Let's begin with a lysine. It sits in a loop of the cell division protein DamX from Pseudomonas fluorescens, and both chains of our antibody Fv gather around it. Every statement about binding here is inferred from computed structures, with nothing measured.

Our target: MTVAKAAGGSWYAGQPTGNYVVQILGTSSESAAQNFVKEQGGEYRYFKKVLNGKPLYVITYGNFANRDAAVSAIKALPAKVQAGKPWPRTVASVQQELATTR

Our starting binder: VH: QVQLQQSGPELEKPGASVKISCKASGYTDTEFYMNWVKQSHGKSLEWIGLIDADDGKTSYNQKFRGKATLTVDKSSSTAYMDLLSLTSEDSAVYFCAREDKRNPIEVYWGSGTPVTVSS VL: DIELTQSPAIMSASPGEKVTMTCSASSSYLLIHWYQQKSGTSPKRWIYDASGLMSGVPGRFSGSGSGNSYSLTISSVEAEDDATYYCQQDMYIPYTFGSGTKVEIK

Modelled complex:
């Protein structure tokens, strides 16, 4: 029996479905995602999804009880990160992507 | 698949305004940014700005502030760009490009709308 | 604004030749994509995030690079590869494009 775990995937599964995370960016490089999260620290995490048979690593920030909290948190991010179009999304939507491959 | 149909060629006089449309068909969700791009003859591509299809928030290249205005009509799945106070420098082909939020490698381009501003 | 500098501006190649073009970025930590545009048509995203081929892109195309330097290589050009290739970043607003590399196939 082999248990494969995407980095950060189990964390998202344990969060309330109505909570929000801020999507920061997606990259095809897991090492780039790992370096981003390591360098930024704190509330940054990433998960793997498969899009058209290819991996996409999505970096997220935070864990917020509602959309307004996530939107407010975006405003406090460094200006360089804000320029990258951070997007609030539900934990439910992340869990759905982790559960299904596209 | 998402298909983007842009409005047809425009011929205008200096000082006029033009409104270009970009209608999406296929998918009708609002989890995307509609980008607009200018390509002058013999020149590279210039990003004008984007509009969030969900909440209507816009981000503009500073070069195009006051020149371009982006709007979206959710009910018709149509994005619009208004170009104001046209000059010969505005003569170009204008593209819309749909950037998916969940799957950001997915970008779909319209066919382009030529705009010619004659003196 | 992030500046993307492409080189060369124009190149000629015969069918079967290997061609390489470059894109230099004024900043690191970017998402660099490549577009192909044939005369009279819309740009098409060709390569995403430095090295990922979009669906339908022939295997003779490859992308590489990181940091400030990226390249697109066609291992053995074909007549249909006659086009202008643009690099682009869309990590930071405003999105920016390189000036393009025009590939002419003899």
């Amino acid at each position: 029996m082999t248990v494969a775990k995407a980095a950060g995937g189990s964390w998202y599964a344990g969060q309330p479905t109505g909570n929000y995370v801020v999507q920061i960016l997606g990259t095809s490089s897991e090492s780039a995602a790992q370096n981003f999260v390591k360098e930024q620290g704190g509330e940054y995490r990433y998960f793997k999804k498969v899009l058209n048979g290819k991996p996409l690593y999505v970096i997220t920030y935070g864990n917020f009880a509602n959309r307004d909290a996530a939107v407010s948190a975006i405003k406090a991010l460094p200006a360089k990160v804000q320029a990258g179009k951070p997007w609030p999304r539900t934990v439910a939507s992340v869990q759905q992507e982790l559960a299904t491959t596209r | 698949q998402v298909q983007l149909q842009q409005s047809g060629p425009e011929l205008e006089k200096p000082g006029a305004s033009v409104k270009i449309s970009c209608k999406a068909s296929g998918y009708t969700d609002t989890e995307f940014y509609m980008n607009w791009v200018k390509q002058s003859h013999g020149k590279s591509l210039e990003w004008i700005g984007l509009i969030d299809a969900d909440d209507g928030k816009t981000s503009y290249n500073q070069k195009f502030r006051g020149k371009a205005t982006l709007t979206v009509d959710k009910s018709s799945s149509t994005a619009y760009m208004d170009l104001l106070s046209l000059t010969s420098e505005d003569s170009a082909v204008y593209f819309c490009a749909r950037e998916d939020k969940r799957n950001p490698i997915e970008v779909y381009w319209g066919s382009g709308t030529p705009v010619t501003v004659s003196s | 604004d992030i500046e993307l500098t492409q080189s060369p501006a124009i190149m000629s190649a015969s069918p079967g030749e290997k061609v390489t073009m470059t894109c230099s970025a004024s900043s690191s930590y970017l998402l660099i994509h490549w577009y192909q545009q044939k005369s009279g048509t819309s740009p098409k995203r060709w390569i995403y995030d430095a090295s990922g081929l979009m669906s339908g892109v022939p295997g003779r195309f490859s992308g590489s690079g990181s940091g400030n330097s990226y390249s697109l290589t066609i291992s053995s050009v074909e007549a249909e590869d006659d086009a202008t290739y643009y690099c682009q970043q869309d990590m930071y607003i405003p999105y920016t494009f390189g000036s393009g590399t025009k590939v002419e196939i003899k």

Binder residues carry H: or L: for the heavy or light chain, target residues have no prefix, and numbering is sequential along each chain. Our lysine is Lys85, with Trp87 on the neighbouring strand. Each variant is built on the best design so far, the incumbent.

We start with L:L31S + L:D49K. L:Leu31 grazes Gly26, while L:Asp49 in CDR-L2 hydrogen-bonds to Thr27 and Ser28. This variant should bind far less tightly than the incumbent. No reliable pose emerges. Lysine cannot accept hydrogen bonds as aspartate does, a plausible cause, though the serine may contribute.

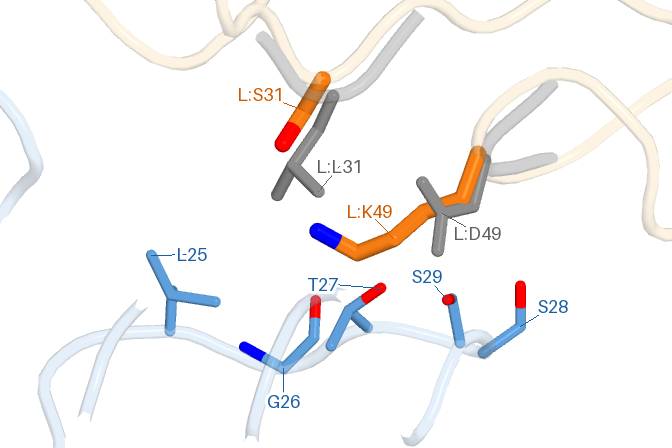
L:L31S + L:D49K on the earlier pose near Gly26, Thr27 and Ser28, with old side chains gray, new ones orange and target residues blue. Here and below, any dashes link polar atoms that lie close in one sampled model; a bond that most other predictions lack is treated as absent in the text.

Next, L:M91K replaces a CDR-L3 methionine resting on Leu25. This presumably makes the binder superior, and it becomes the incumbent. The lysine hydrogen-bonds to the Gly26 backbone, and H:Asp54 gains a salt bridge with Arg67, although H:Glu99 loses its bridge with Lys85. Lysine may suit the spot by adding a donor to a similarly long chain.

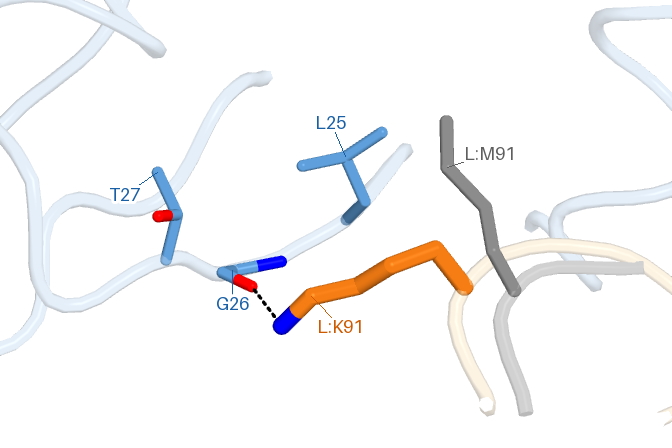
L:M91K beside Leu25, Gly26 and Thr27.

In H:Y33E + H:K101W, the CDR-H1 tyrosine lies against Lys85 and hydrogen-bonds to its backbone, while the CDR-H3 lysine lies against Trp87 and makes a backbone hydrogen bond to Gln23. The pair is worth a look because it severely impairs predicted binding. The model cannot place the binder confidently. Losing the ring or crowding Trp87 could each be responsible.

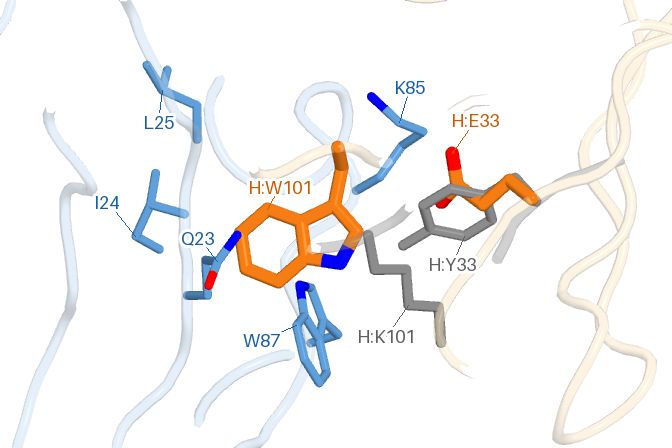
H:Y33E + H:K101W on the earlier pose, with Gln23, Lys85 and Trp87.

L:Y92R changes a CDR-L3 ring covering Ala83 and Gly84. The predicted strength of binding persists, so the incumbent stays. Arginine leans on Lys80 and Ala83, and the H:Glu99 bridge returns. Repulsion from Lys80 may offset those gains.

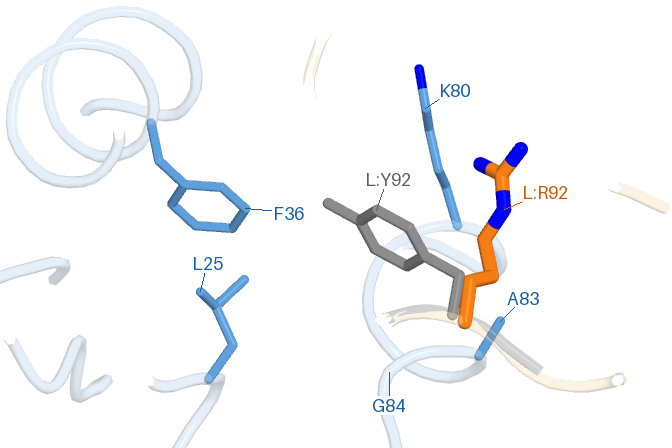
L:Y92R with Lys80, Ala83 and Gly84.

Now take H:E99A + L:L53Y, where the old residues only brush Lys85 and Lys54, respectively. Carrying these, the binder is greatly impaired in modelled binding. Alanine makes no steady contact, tyrosine still just skims Lys54, and the bonds to Arg67 and Gly26 disappear. Removing an acid near Lys85 may matter more than its light contact suggests.

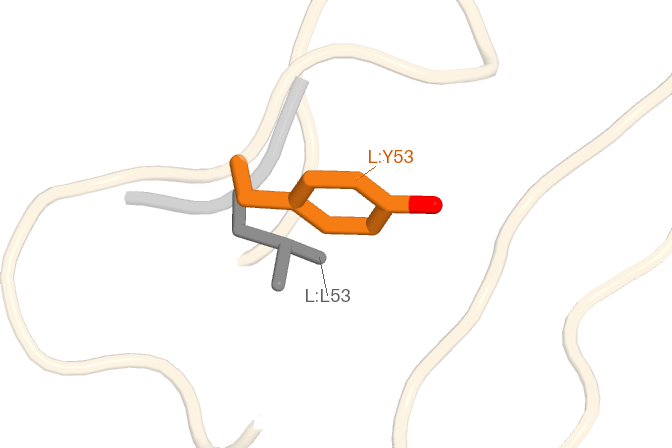
L:L53Y, with no target residue close enough to draw.

L:Y29S removes a CDR-L1 ring that scarcely reaches Glu39. Judged against the incumbent, the predicted hold is neither firmer nor looser, and we keep the tyrosine. Serine has no lasting contact, while L:Leu30 settles on Leu25. This position seems peripheral.

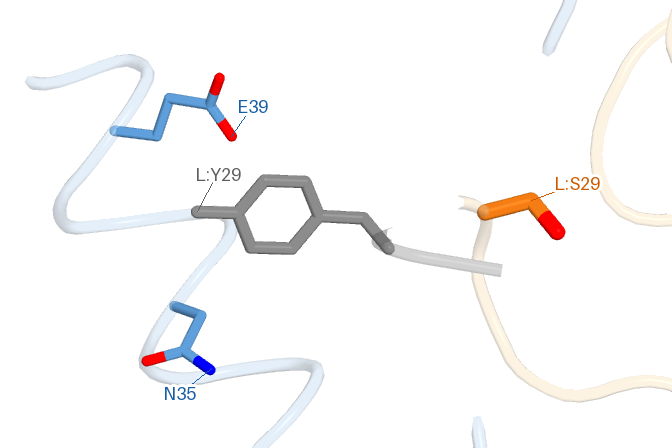
L:Y29S near Asn35 and Glu39.

H:L50R + H:E106D alters a CDR-H2 leucine against Lys85 and a CDR-H3 glutamate salt-bridged to Lys54. The variant should bind far more weakly. With no dependable pose, we can only suspect that arginine repels Lys85 or that aspartate falls short of Lys54.

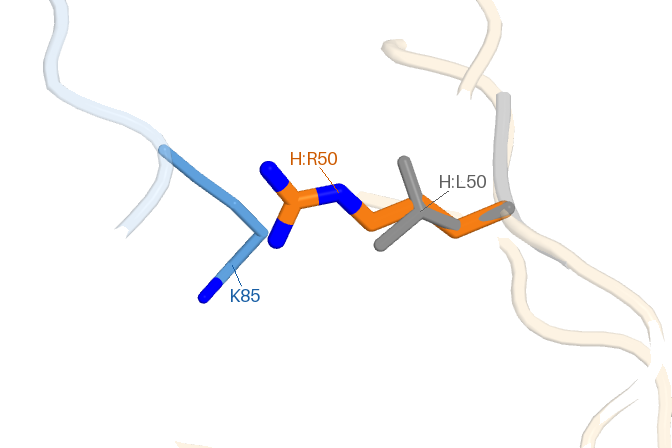
H:L50R on the earlier pose beside Lys85.

H:E106R changes that same bridging glutamate alone. It presumably leaves the binder far inferior. Again the pose is uncertain, probably because a positive charge now faces Lys54.

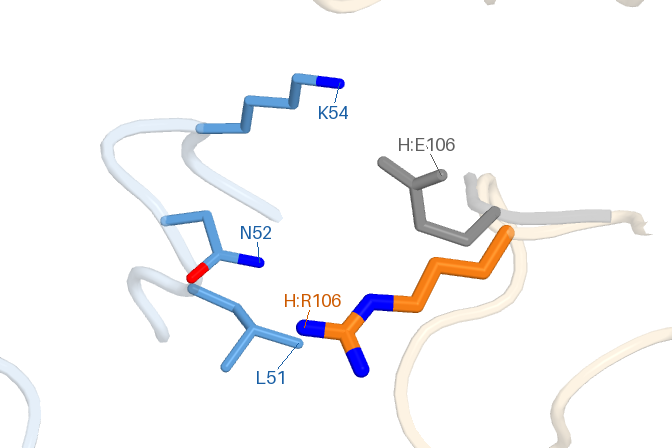
H:E106R on the earlier pose, with Leu51, Asn52 and Lys54.

Consider H:R102I + L:Y92F. The CDR-H3 arginine lies on Trp87 and makes a backbone hydrogen bond to Lys49, despite the like charge of Arg89 nearby; the tyrosine covers Ala83 and Gly84. This pair sharply impairs predicted binding, leaving no convincing pose. Since L:Tyr92 tolerated arginine, suspicion falls on isoleucine, which cannot offer Trp87 a flat, charged group.

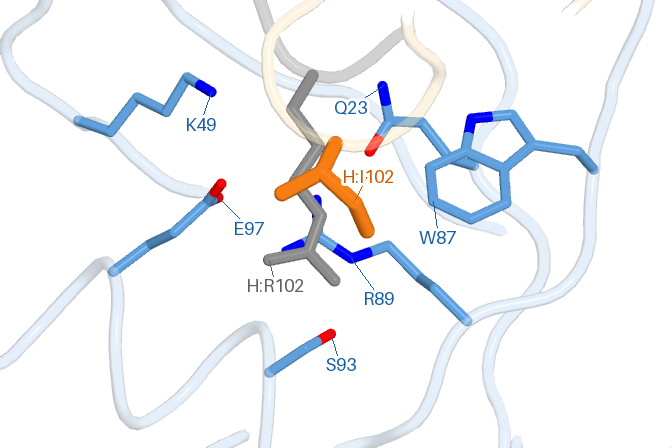
H:R102I near Lys49, Trp87 and Arg89.

H:R102Q + L:D49Y changes that arginine on Trp87 together with the aspartate bonded to Ser28. The predicted strength of binding shrinks drastically. No trustworthy pose remains. Both residues look important, although neither has been changed alone.

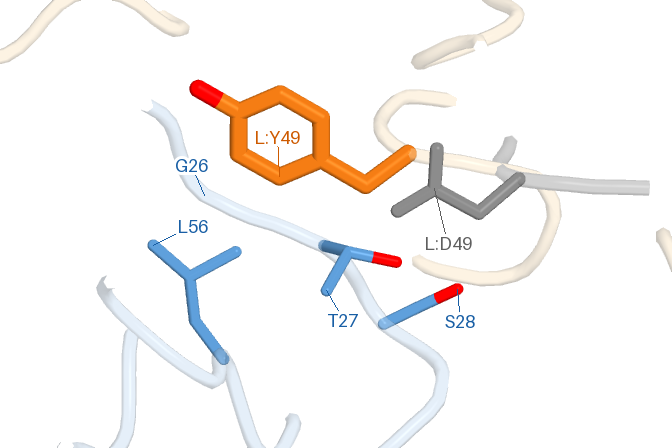
L:D49Y with Gly26, Thr27, Ser28 and Leu56.

In L:Y48F + L:G52V, the framework tyrosine touches Lys54 and the CDR-L2 glycine has no steady partner. Carrying both, the binder is improved in predicted binding, and becomes our incumbent. Phenylalanine rests on Ser28 and Leu56, while valine takes over at Lys54. Together they probably cover more nonpolar surface, including the lysine's hydrocarbon stem.

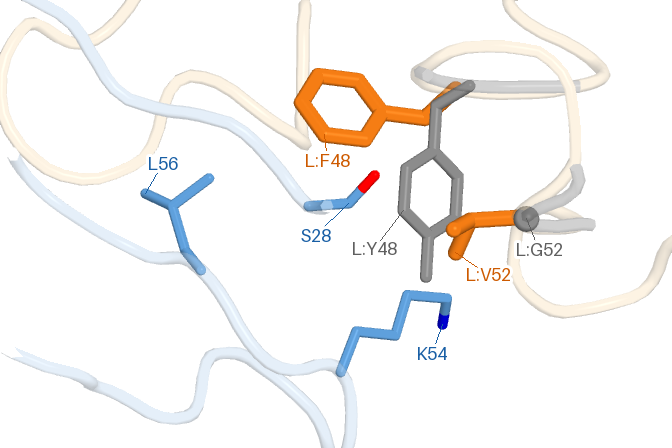
L:Y48F + L:G52V with Ser28, Lys54 and Leu56.

L:F48Y + L:D49E restores the hydroxyl to the ring on Ser28 and Leu56, and lengthens the acid bonded to Ser28. Against the incumbent, the modelled hold is looser. Glutamate bonds to both Thr27 and Ser28, but tyrosine loses Leu56. That lost packing may be the cost, though the longer acid could also fit less well.

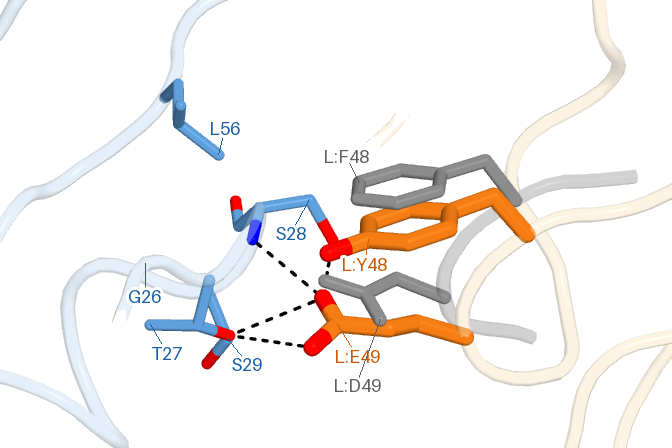
L:F48Y + L:D49E with Thr27, Ser28 and Leu56.

H:Y33F + L:M54L changes the ring against Lys85 and a CDR-L2 methionine with no stable contact. The variant should bind more tightly, and we carry it forward. Phenylalanine stays on Lys85, leucine grazes the target's Lys54, and L:Lys91 loses its Gly26 bond. These contacts don't readily explain the gain.

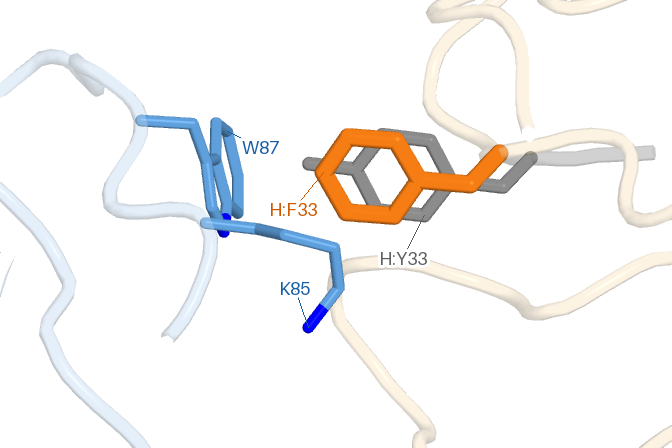
H:Y33F with Lys85 and Trp87.

H:F33Y + H:D54S reverts that ring on Lys85 and replaces the CDR-H2 aspartate bridging to Arg67. This presumably makes the binder inferior. Tyrosine adds a hydrogen bond to the Lys85 backbone, but serine loses touch with the target. The new bond probably cannot repay the lost salt bridge.

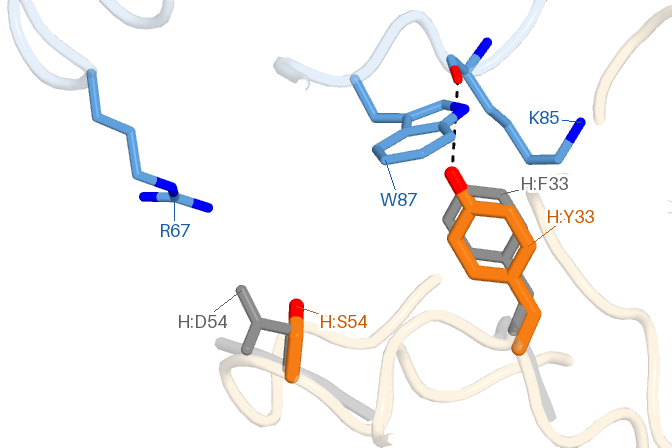
H:F33Y + H:D54S with Arg67, Lys85 and Trp87.

In H:L50K + L:K91L, the leucine rests on Lys85 and the lysine now just skims Leu25, Ala83 and Gly84. The pair is worth a look because it impairs predicted binding. H:Lys50 bonds to the Gly84 backbone, L:Leu91 hardly reaches Leu25, and CDR-L3 loses contacts with Ala83 despite new salt bridges elsewhere. As with arginine earlier, a positive charge beside Lys85 may be unwelcome.

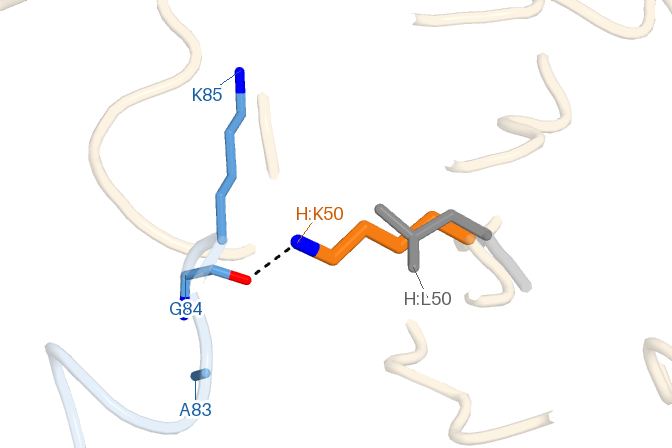
H:L50K with Ala83, Gly84 and Lys85.

L:I93A + L:Y95F trims two CDR-L3 residues touching Lys85; the isoleucine also bonds backbone to backbone with Ala83, and the tyrosine hydrogen-bonds to Lys85. The predicted strength of binding grows, and we keep both. Alanine preserves the backbone bond, phenylalanine covers Gly84 and Lys85, H:Phe33 reaches Trp87, and H:Glu99 bridges to Lys85. Perhaps the trimming lets the lysine settle against the acid.

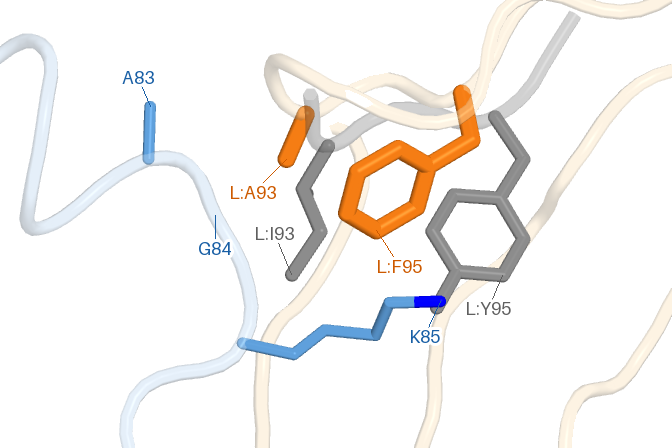
L:I93A + L:Y95F with Ala83, Gly84 and Lys85.

That variant is our best overall, with a confidently modelled interface and predicted binding far better than the start. It carries H:Y33F + L:Y48F + L:G52V + L:M54L + L:M91K + L:I93A + L:Y95F.

Its sequence: VH: QVQLQQSGPELEKPGASVKISCKASGYTDTEFFMNWVKQSHGKSLEWIGLIDADDGKTSYNQKFRGKATLTVDKSSSTAYMDLLSLTSEDSAVYFCAREDKRNPIEVYWGSGTPVTVSS VL: DIELTQSPAIMSASPGEKVTMTCSASSSYLLIHWYQQKSGTSPKRWIFDASVLLSGVPGRFSGSGSGNSYSLTISSVEAEDDATYYCQQDKYAPFTFGSGTKVEIK

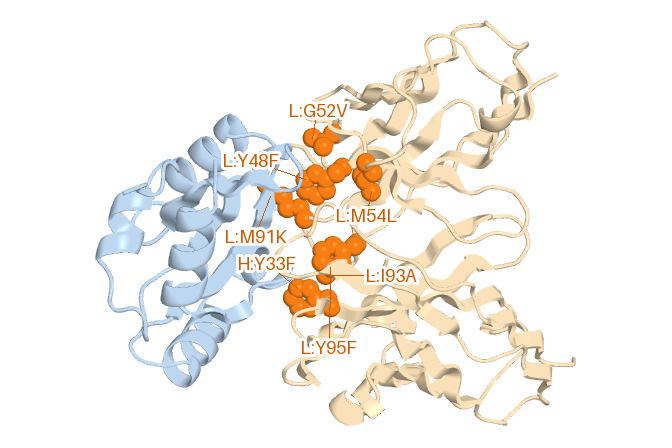
The final complex, target pale blue and binder pale orange, with side chains that differ from the start as orange spheres.

So what does this target want? The predictions favor surrounding Lys85 with nonpolar side chains, H:Phe33, H:Leu50 and L:Phe95, while H:Glu99 and L:Asp90 meet its charge. They favor long, basic H:Lys101 and H:Arg102 on Trp87, acids at H:Asp54 and H:Asp55 for Arg67, and L:Asp49 for Thr27 and Ser28. L:Phe48 and L:Val52 supply nonpolar cover for Leu56 and Lys54. In CDR-L3, lysine is preferred to methionine at L:91, and alanine suffices at L:93, where the backbone does the bonding.

They argue against a positive charge at H:106 and probably H:50, bulky or basic replacements for L:Asp49, and stripping acids from this lysine- and arginine-rich site. Most of these preferences come from paired substitutions, so the share owed to each residue remains an inference.